# Designing a nanobody against an Enterococcus XRE family transcriptional regulator

Target sequence: MESNLIHSKLKMKGKNVEWLANEMTAYGQPISASTIYKKLKGEVVFKASDIKLISQLLDFNNEEIMTIFFSELVSKKTHISVERIVMNEKKY

Starting nanobody (both chains are numbered sequentially): EVQLVESGGGLVQAGGSLRLFCAASGFTISDYEMAWLRQAPGKRREWVALIADDGFEIYADSVKDRFTISRDNAKNTVSLQMNSLKPEDTAIYFCARVSIRGGALWGQGTQVTVSS

Backbone model:
């Protein structure tokens, strides 16, 4: 999972993880910012319902959804590796 | 013991249709995100379609509105309906079980050849 792309999109919109938690909760999927951070670290699994709602709220297209949430199915590119280094959430 | 076996590939003329099947054994497909990928000669493997455990579907732009992913939980199979086929759809098609913990389980693939 490329969680750095979620952080980058939030920053581009002038938003944060707390905003995301509040919006998801308002749309009927109660969740805390702490739980979203755990999901972004890979400690808790994103459910299909989470992926759909986050993608709608952050305006992700299908390629972005696959790159973010299903990265093992997407070939790596140099720009993705550079972005990961800048965001520096360790991924294995 | 855990396996994915693709079938239904073959030779088809441009504009034609083909349906691929993926039989899963050793696990229940409804518990997983399932996907189709393809690899054309000399090209890297690319994702084609994904179906999530709740039925949410994602398609690559190149196949959107032409391909339909579906699953049959009773038969433990995933299908890919391919319509309006083009020569650029020629590839080996792979079924995959997605894992967030690293790696995907892959089948051996089925060849699809679209002649002009």
């Amino acid at each position: 999972m490329e969680s750095n792309l979620i952080h980058s999109k939030l920053k581009m919109k002038g938003k944060n993880v707390e905003w995301l938690a509040n919006e998801m909760t308002a749309y009927g999927q109660p969740i805390s910012a702490s739980t979203i951070y755990k999901k972004l670290k890979g400690e808790v699994v994103f459910k299909a319902s989470d992926i759909k709602l986050i993608s709608q709220l952050l305006d992700f297209n299908n390629e972005e959804i696959m790159t973010i949430f299903f990265s093992e199915l997407v070939s790596k590119k140099t720009h993705i590796s550079v972005e990961r280094i800048v965001m520096n959430e360790k991924k294995y | 013991e855990v396996q994915l076996v693709e079938s239904g590939g073959g030779l088809v003329q441009a504009g034609g249709s083909l349906r691929l099947f993926c039989a899963a054994s050793g696990f229940t497909i409804s518990d997983y995100e399932m996907a189709w990928l393809r690899q054309a000669p000399g090209k890297r493997r690319e994702w084609v379609a994904l179906i999530a455990d709740d039925g949410f579907e994602i398609y690559a732009d190149s196949v959107k509105d032409r391909f339909t992913i579906s699953r049959d939980n009773a038969k433990n199979t995933v299908s890919l309906q391919m319509n309006s086929l083009k020569p650029e759809d020629t590839a080996i098609y792979f079924c995959a079980r997605v894992s967030i913990r690293g790696g995907a389980l892959w089948g051996q693939g089925t060849q699809v050849t679209v002649s002009s």

All structures and changes in binding described here come from a computational model, and none was measured.

## CDR2 and the target's helices

The mutant Asp53Glu is predicted to be neutral relative to the starting design. In the binder's CDR2, Asp53 only grazes target Ala48, whereas glutamate, one methylene longer, hydrogen-bonds to that residue's backbone. Binder Ser99 meanwhile loses its backbone hydrogen bond to target Glu72, which may offset the gain. The starting design stays.

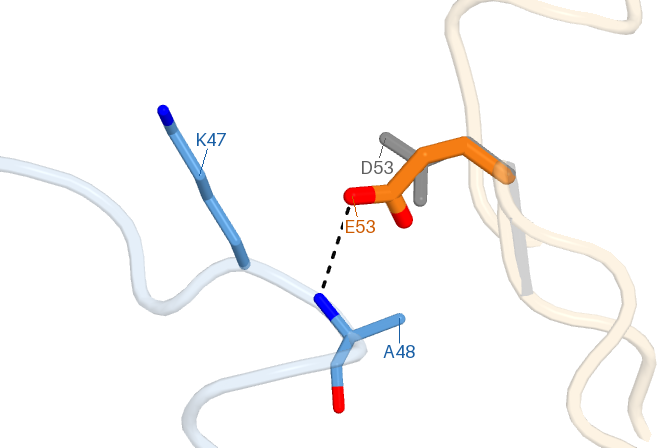
Asp53Glu beside target Lys47 and Ala48, with the old binder laid onto the new pose; the old side chain is gray, the new one orange and the target's residues blue. The close-ups each come from a single predicted structure, whose polar contacts are dashed; only those that persist from model to model count as bonds in the text.

Asp53Ser/Phe56Ile/Ala104Gly is predicted to be strongly deleterious. The model cannot place this mutant reliably, so only the old contacts offer clues. Asp53 and CDR3's Ala104 merely brush the target, but Phe56 lies against target Lys52. Losing that ring is a plausible cause, though the edits cannot be separated.

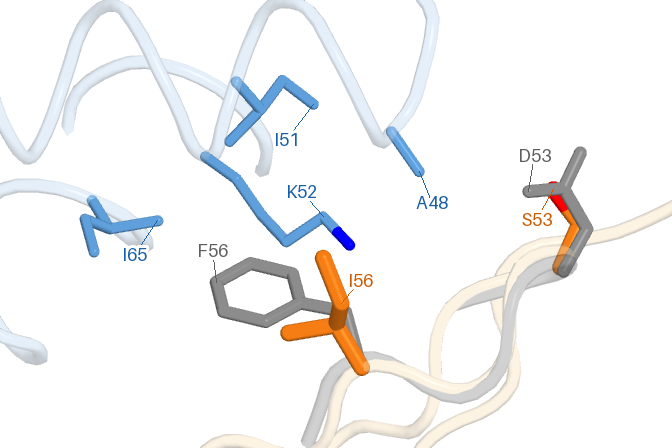
Phe56Ile and Asp53Ser, laid onto the earlier pose, near target Ala48, Ile51, Lys52 and Ile65.

For Ile58Val/Ala104Ile, the predicted effect is beneficial. The smaller Val58 in CDR2 keeps target Asn62 and Met66 but lets go of Ile65. Where Ala104 hardly reached target Leu73, isoleucine rests against both Leu73 and Glu72. This added nonpolar surface may outweigh losses elsewhere: binder Asp54 leaves target Ala48, and binder Val98 and Ser99 lose their packing and hydrogen bond, respectively, with Glu72. Neither edit can be credited alone, and the pair becomes the best design so far.

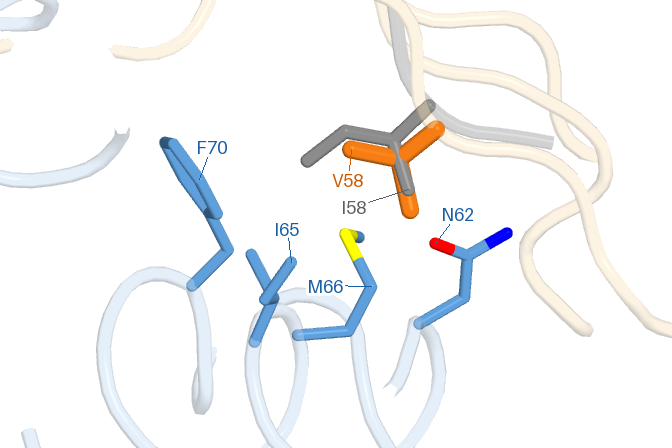
Ile58Val among target Asn62, Ile65, Met66 and Phe70.

## Around target Phe70 and Lys52

Glu33Met/Phe56Ala is predicted to be highly deleterious and yields no dependable structure. In the best design so far, CDR1's Glu33 touches target Phe70, while Phe56 covers target Lys52 and Ile65. Methionine could in principle suit an aromatic neighbor, but alanine cannot fill the space of a ring, making position 56 the likelier culprit.

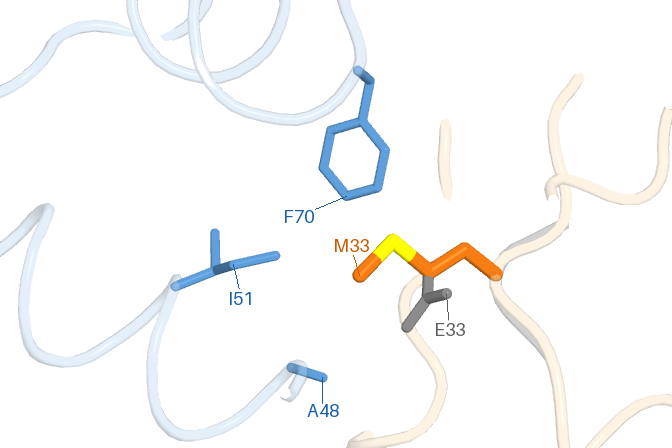
Glu33Met, laid onto the earlier pose, near target Ala48, Ile51 and Phe70.

A large deleterious effect is also predicted for Leu50Tyr/Ser99Asp/Gly102Arg, whose binding mode is unresolved. CDR2's Leu50 sits against target Met66 and Phe70, where tyrosine may be too bulky. The two CDR3 edits put charges at positions that only skim target Glu72, and aspartate could repel it. Any of these changes might be responsible.

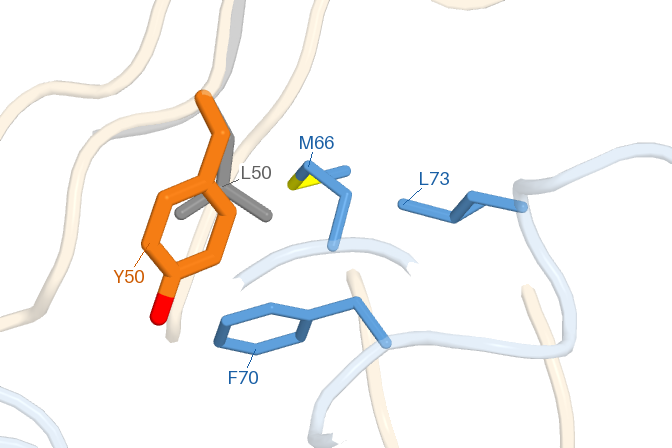
Leu50Tyr, laid onto the earlier pose, facing target Met66, Phe70 and Leu73.

Leu50Val alone is predicted to be strongly deleterious. Valine still meets target Met66 and Phe70, so the contacts do not explain the loss, but the binder changes its seating. The shorter, beta-branched side chain probably fills this hydrophobic site less well than leucine.

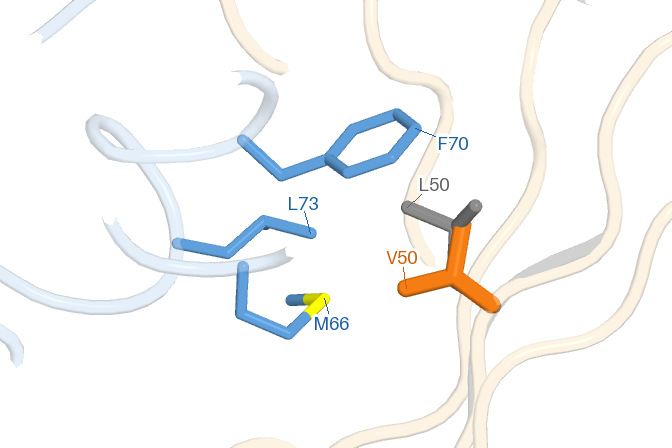
Leu50Val at target Met66, Phe70 and Leu73, with the old binder laid onto the new pose.

Phe56His/Tyr59Phe/Gly103Ser is predicted to be severely deleterious, and its placement is uncertain. Binder Tyr59 bonds to target Asn62 through its backbone, which phenylalanine retains, and Gly103 has no lasting target contact. Suspicion therefore falls on the more polar histidine beside target Lys52 and Ile65, although serine could also disturb the shape of CDR3.

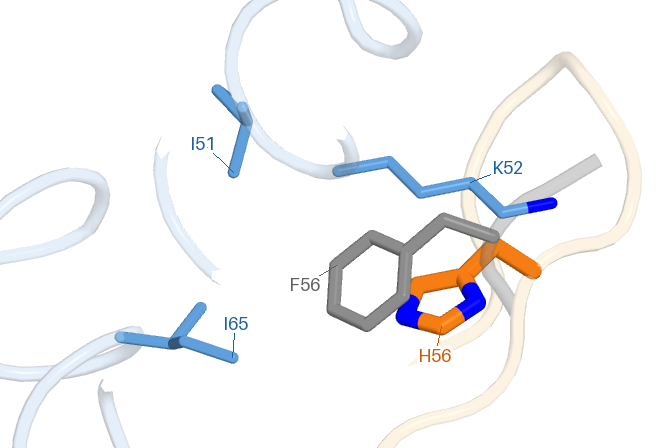
Phe56His near target Ile51, Lys52 and Ile65.

Gly55Asp is predicted to be beneficial. The CDR2 glycine had no consistent partner, but Asp55 forms a backbone hydrogen bond to target Lys52. As the binder resettles, Phe56 gains target Ala48 and Ile51, and Ile100 picks up target Val45. A negative charge suits the neighborhood of a lysine, yet the benefit may come as much from this wider packing. Asp55 joins Val58 and Ile104 in the best design so far.

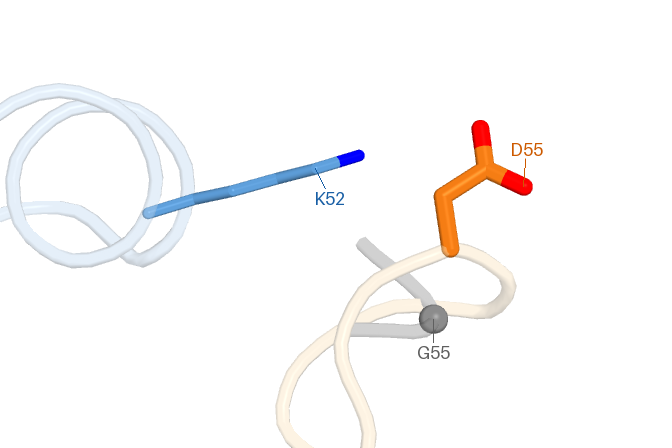
Gly55Asp beside target Lys52, with the old binder laid onto the new pose.

## The hydrophobic center and its neighbors

The prediction for Leu50Val/Asp53Glu is strongly deleterious. Glu53 reaches target Ala48, which Asp53 now misses, and Val50 keeps Met66 and Phe70. However, the binder moves, separating framework Trp47 from target Asn62 and Glu63 and breaking the Asp55 hydrogen bond. The earlier single edits point to valine as the likely cause.

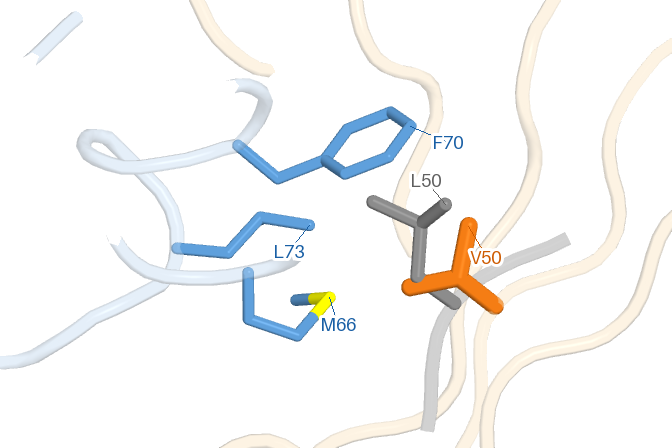
Leu50Val against target Met66, Phe70 and Leu73.

Leu50Asn/Asp55Ser/Tyr59Trp is predicted to be highly deleterious, with no trustworthy model of the complex. Asparagine would put a polar amide against target Met66 and Phe70, a poor substitute for leucine. The other edits alter residues whose backbones bond to target Lys52 and Asn62, so the blame may be shared.

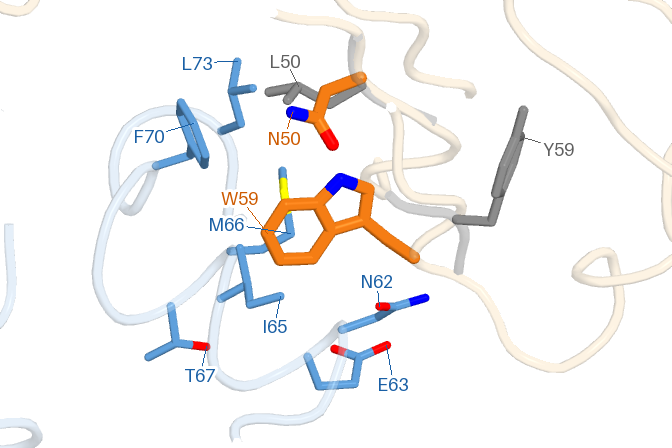
Leu50Asn and Tyr59Trp, laid onto the earlier pose, near target Asn62, Glu63, Met66 and Phe70.

Ala52Val/Val98Pro/Ser99Lys is predicted to be about neutral. Binder Ala52 scarcely met target Ala48, whereas valine contacts both Ala48 and Phe70. In CDR3, Pro98 adds target Phe70 and Glu72 to valine's contact with Leu73. Lys99, replacing an unengaged serine, lies along Phe70 and makes a backbone hydrogen bond to Glu72, while framework Arg45 makes one to target Ser75.

The repositioned binder, however, loses the Asp55 hydrogen bond, the Phe56 contact with target Ala48 and the Ile100 contact with target Val45. Gains and losses appear to cancel, and the edits are not kept.

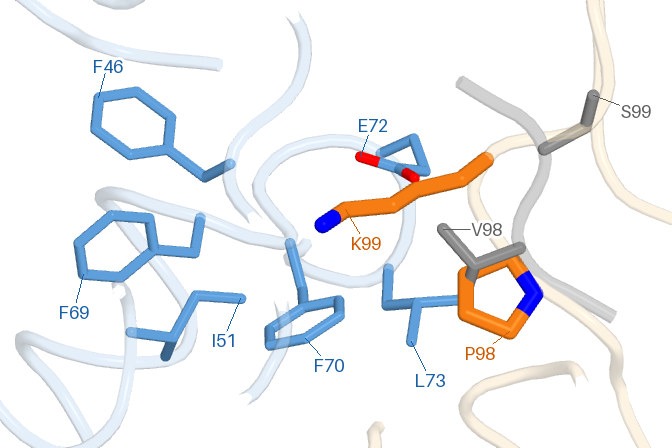
Val98Pro and Ser99Lys near target Phe70, Glu72 and Leu73.

By itself, Val98Pro is also predicted to be neutral. Proline keeps target Leu73 and adds Glu72 as the binder adjusts its position. Either compact nonpolar residue seems adequate here, and Val98 stays.

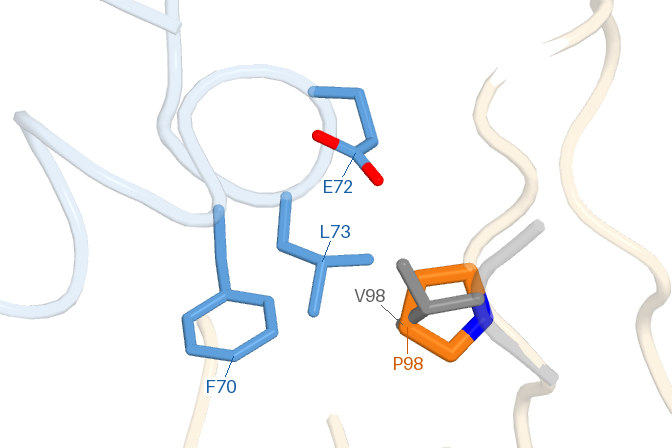
Val98Pro beside target Phe70, Glu72 and Leu73.

Combining Leu50Val/Val98Pro is predicted to be deleterious. Both new residues keep their predecessors' partners, target Met66 and Phe70 for position 50 and Leu73 for position 98. Yet the binder is displaced, Trp47 leaves target Asn62, and the Asp55 hydrogen bond disappears. Since proline alone is neutral, shortening Leu50 again seems responsible.

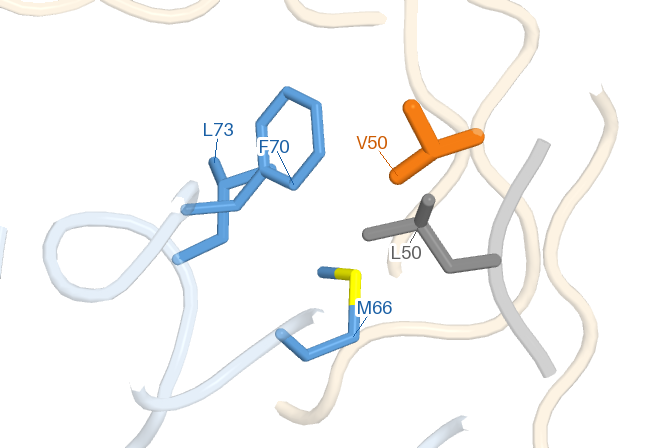
Leu50Val next to target Met66, Phe70 and Leu73.

## The two flanks of the interface

Ile104Trp is predicted to be strongly deleterious. Isoleucine lies against target Glu72 and Leu73; tryptophan keeps Leu73 but trades Glu72 for Ile80. Framework Arg44 gains target Lys76, while Trp47 loses target Asn62 and Asp55 loses its bond to Lys52. The large indole may lever the binder away from these distant contacts.

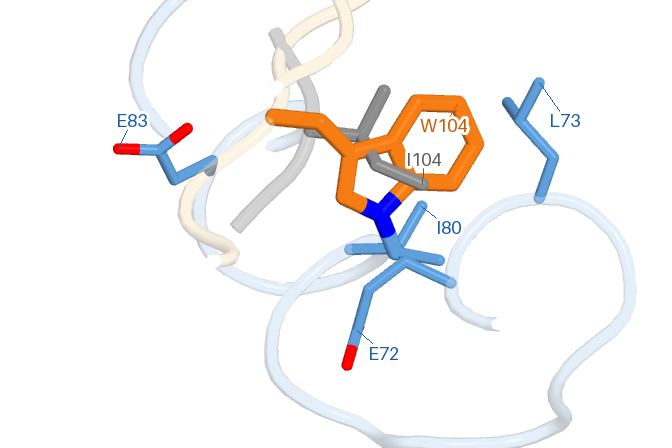
Ile104Trp among target Glu72, Leu73, Ile80 and Glu83, with the old binder laid onto the new pose.

For Ala52Ile/Phe56Leu, the model predicts a large deleterious effect. Binder Ile52 reaches target Ala48 and Phe70, much as valine did, but Leu56 holds only Lys52, giving up phenylalanine's Ala48 and Ile51. In the altered arrangement, Trp47 parts from target Asn62 and Glu63, and the Asp55 hydrogen bond is lost. The missing ring, crowding at position 52, or both could account for this.

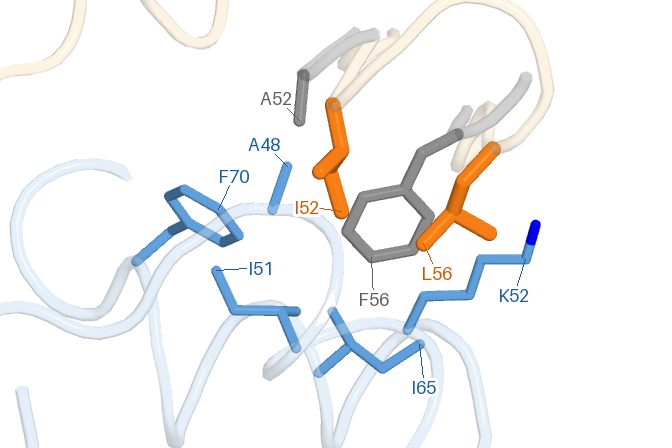
Phe56Leu and Ala52Ile near target Ala48, Ile51, Lys52 and Phe70.

Ile104His is predicted to be deleterious. Histidine touches the same target residues, Glu72 and Leu73, though the binder sits differently. The contacts alone do not explain the result, but a flat, polar ring probably matches Leu73 less well than an aliphatic side chain does.

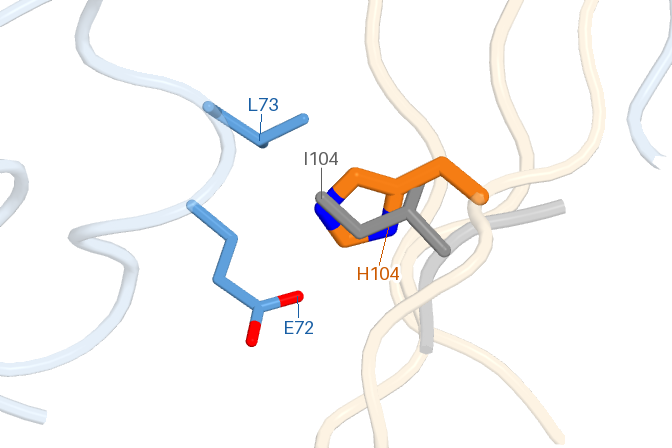
Ile104His beside target Glu72 and Leu73.

Glu33Arg/Asp53Glu/Ile100Gly is predicted to be beneficial. Arg33 keeps glutamate's contact with target Phe70 and adds a hydrogen bond to the backbone of target Phe46, a natural role for a long side chain ending in hydrogen-bond donors. Glu53, unlike the aspartate, rests on target Ala48 and bonds to its backbone. Gly100 gives up target Val45, and as the binder moves, Val98 regains target Glu72 while the Asp55 hydrogen bond is lost.

The new bonds to the target's backbone plausibly outweigh these losses. Asp53Glu was neutral alone in the starting design, however, and no single edit can be credited. All three are kept.

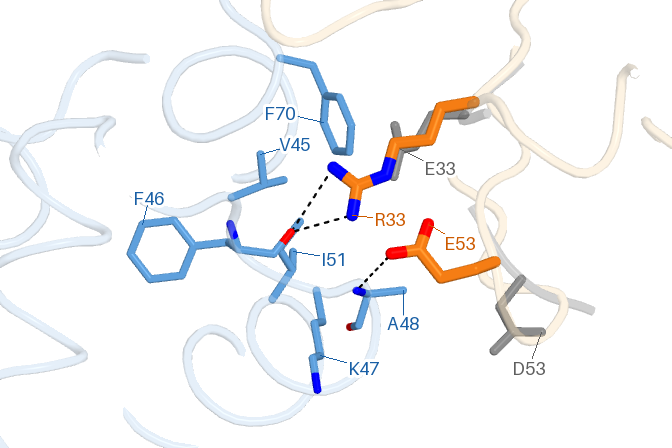
Glu33Arg and Asp53Glu near target Val45, Phe46, Lys47, Ala48, Ile51 and Phe70.

## What the target wants from a binder

The best design overall carries Glu33Arg/Asp53Glu/Gly55Asp/Ile58Val/Ile100Gly/Ala104Ile. It is predicted to bind far better than the starting design, and its interface is modelled with confidence.

Final sequence: EVQLVESGGGLVQAGGSLRLFCAASGFTISDYRMAWLRQAPGKRREWVALIAEDDFEVYADSVKDRFTISRDNAKNTVSLQMNSLKPEDTAIYFCARVSGRGGILWGQGTQVTVSS

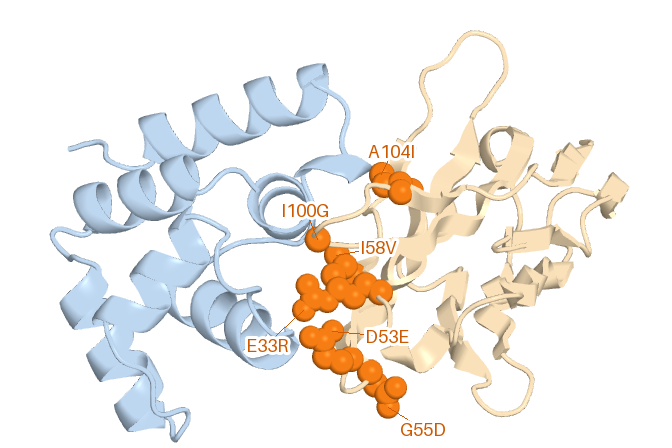
The final complex, with the target pale blue, the binder pale orange and the side chains that differ from the start as orange spheres.

The predictions favor well-fitted nonpolar side chains over target Met66, Phe70 and Leu73. Binder position 50 prefers leucine, position 98 accepts valine or proline, and position 104 prefers isoleucine to either ring tried. Framework Leu37 also covers Leu73, while Trp47, Val58 and the backbone of Tyr59 hold the helix around target Asn62.

Toward target Phe46 through Lys52, the predictions favor phenylalanine at binder position 56; every mutant replacing it fares much worse, though always alongside other edits. Long polar side chains that reach the target's backbone, Arg33 and Glu53, are favored in combination with Gly100. Aspartate at 55 is favored over glycine, even though its hydrogen bond does not persist.

The changes to avoid, according to the model, are shortening Leu50, putting tryptophan or histidine at 104 and, less certainly, replacing Phe56. A new local contact tends not to pay when the binder must pull Trp47 away from target Asn62 to make it.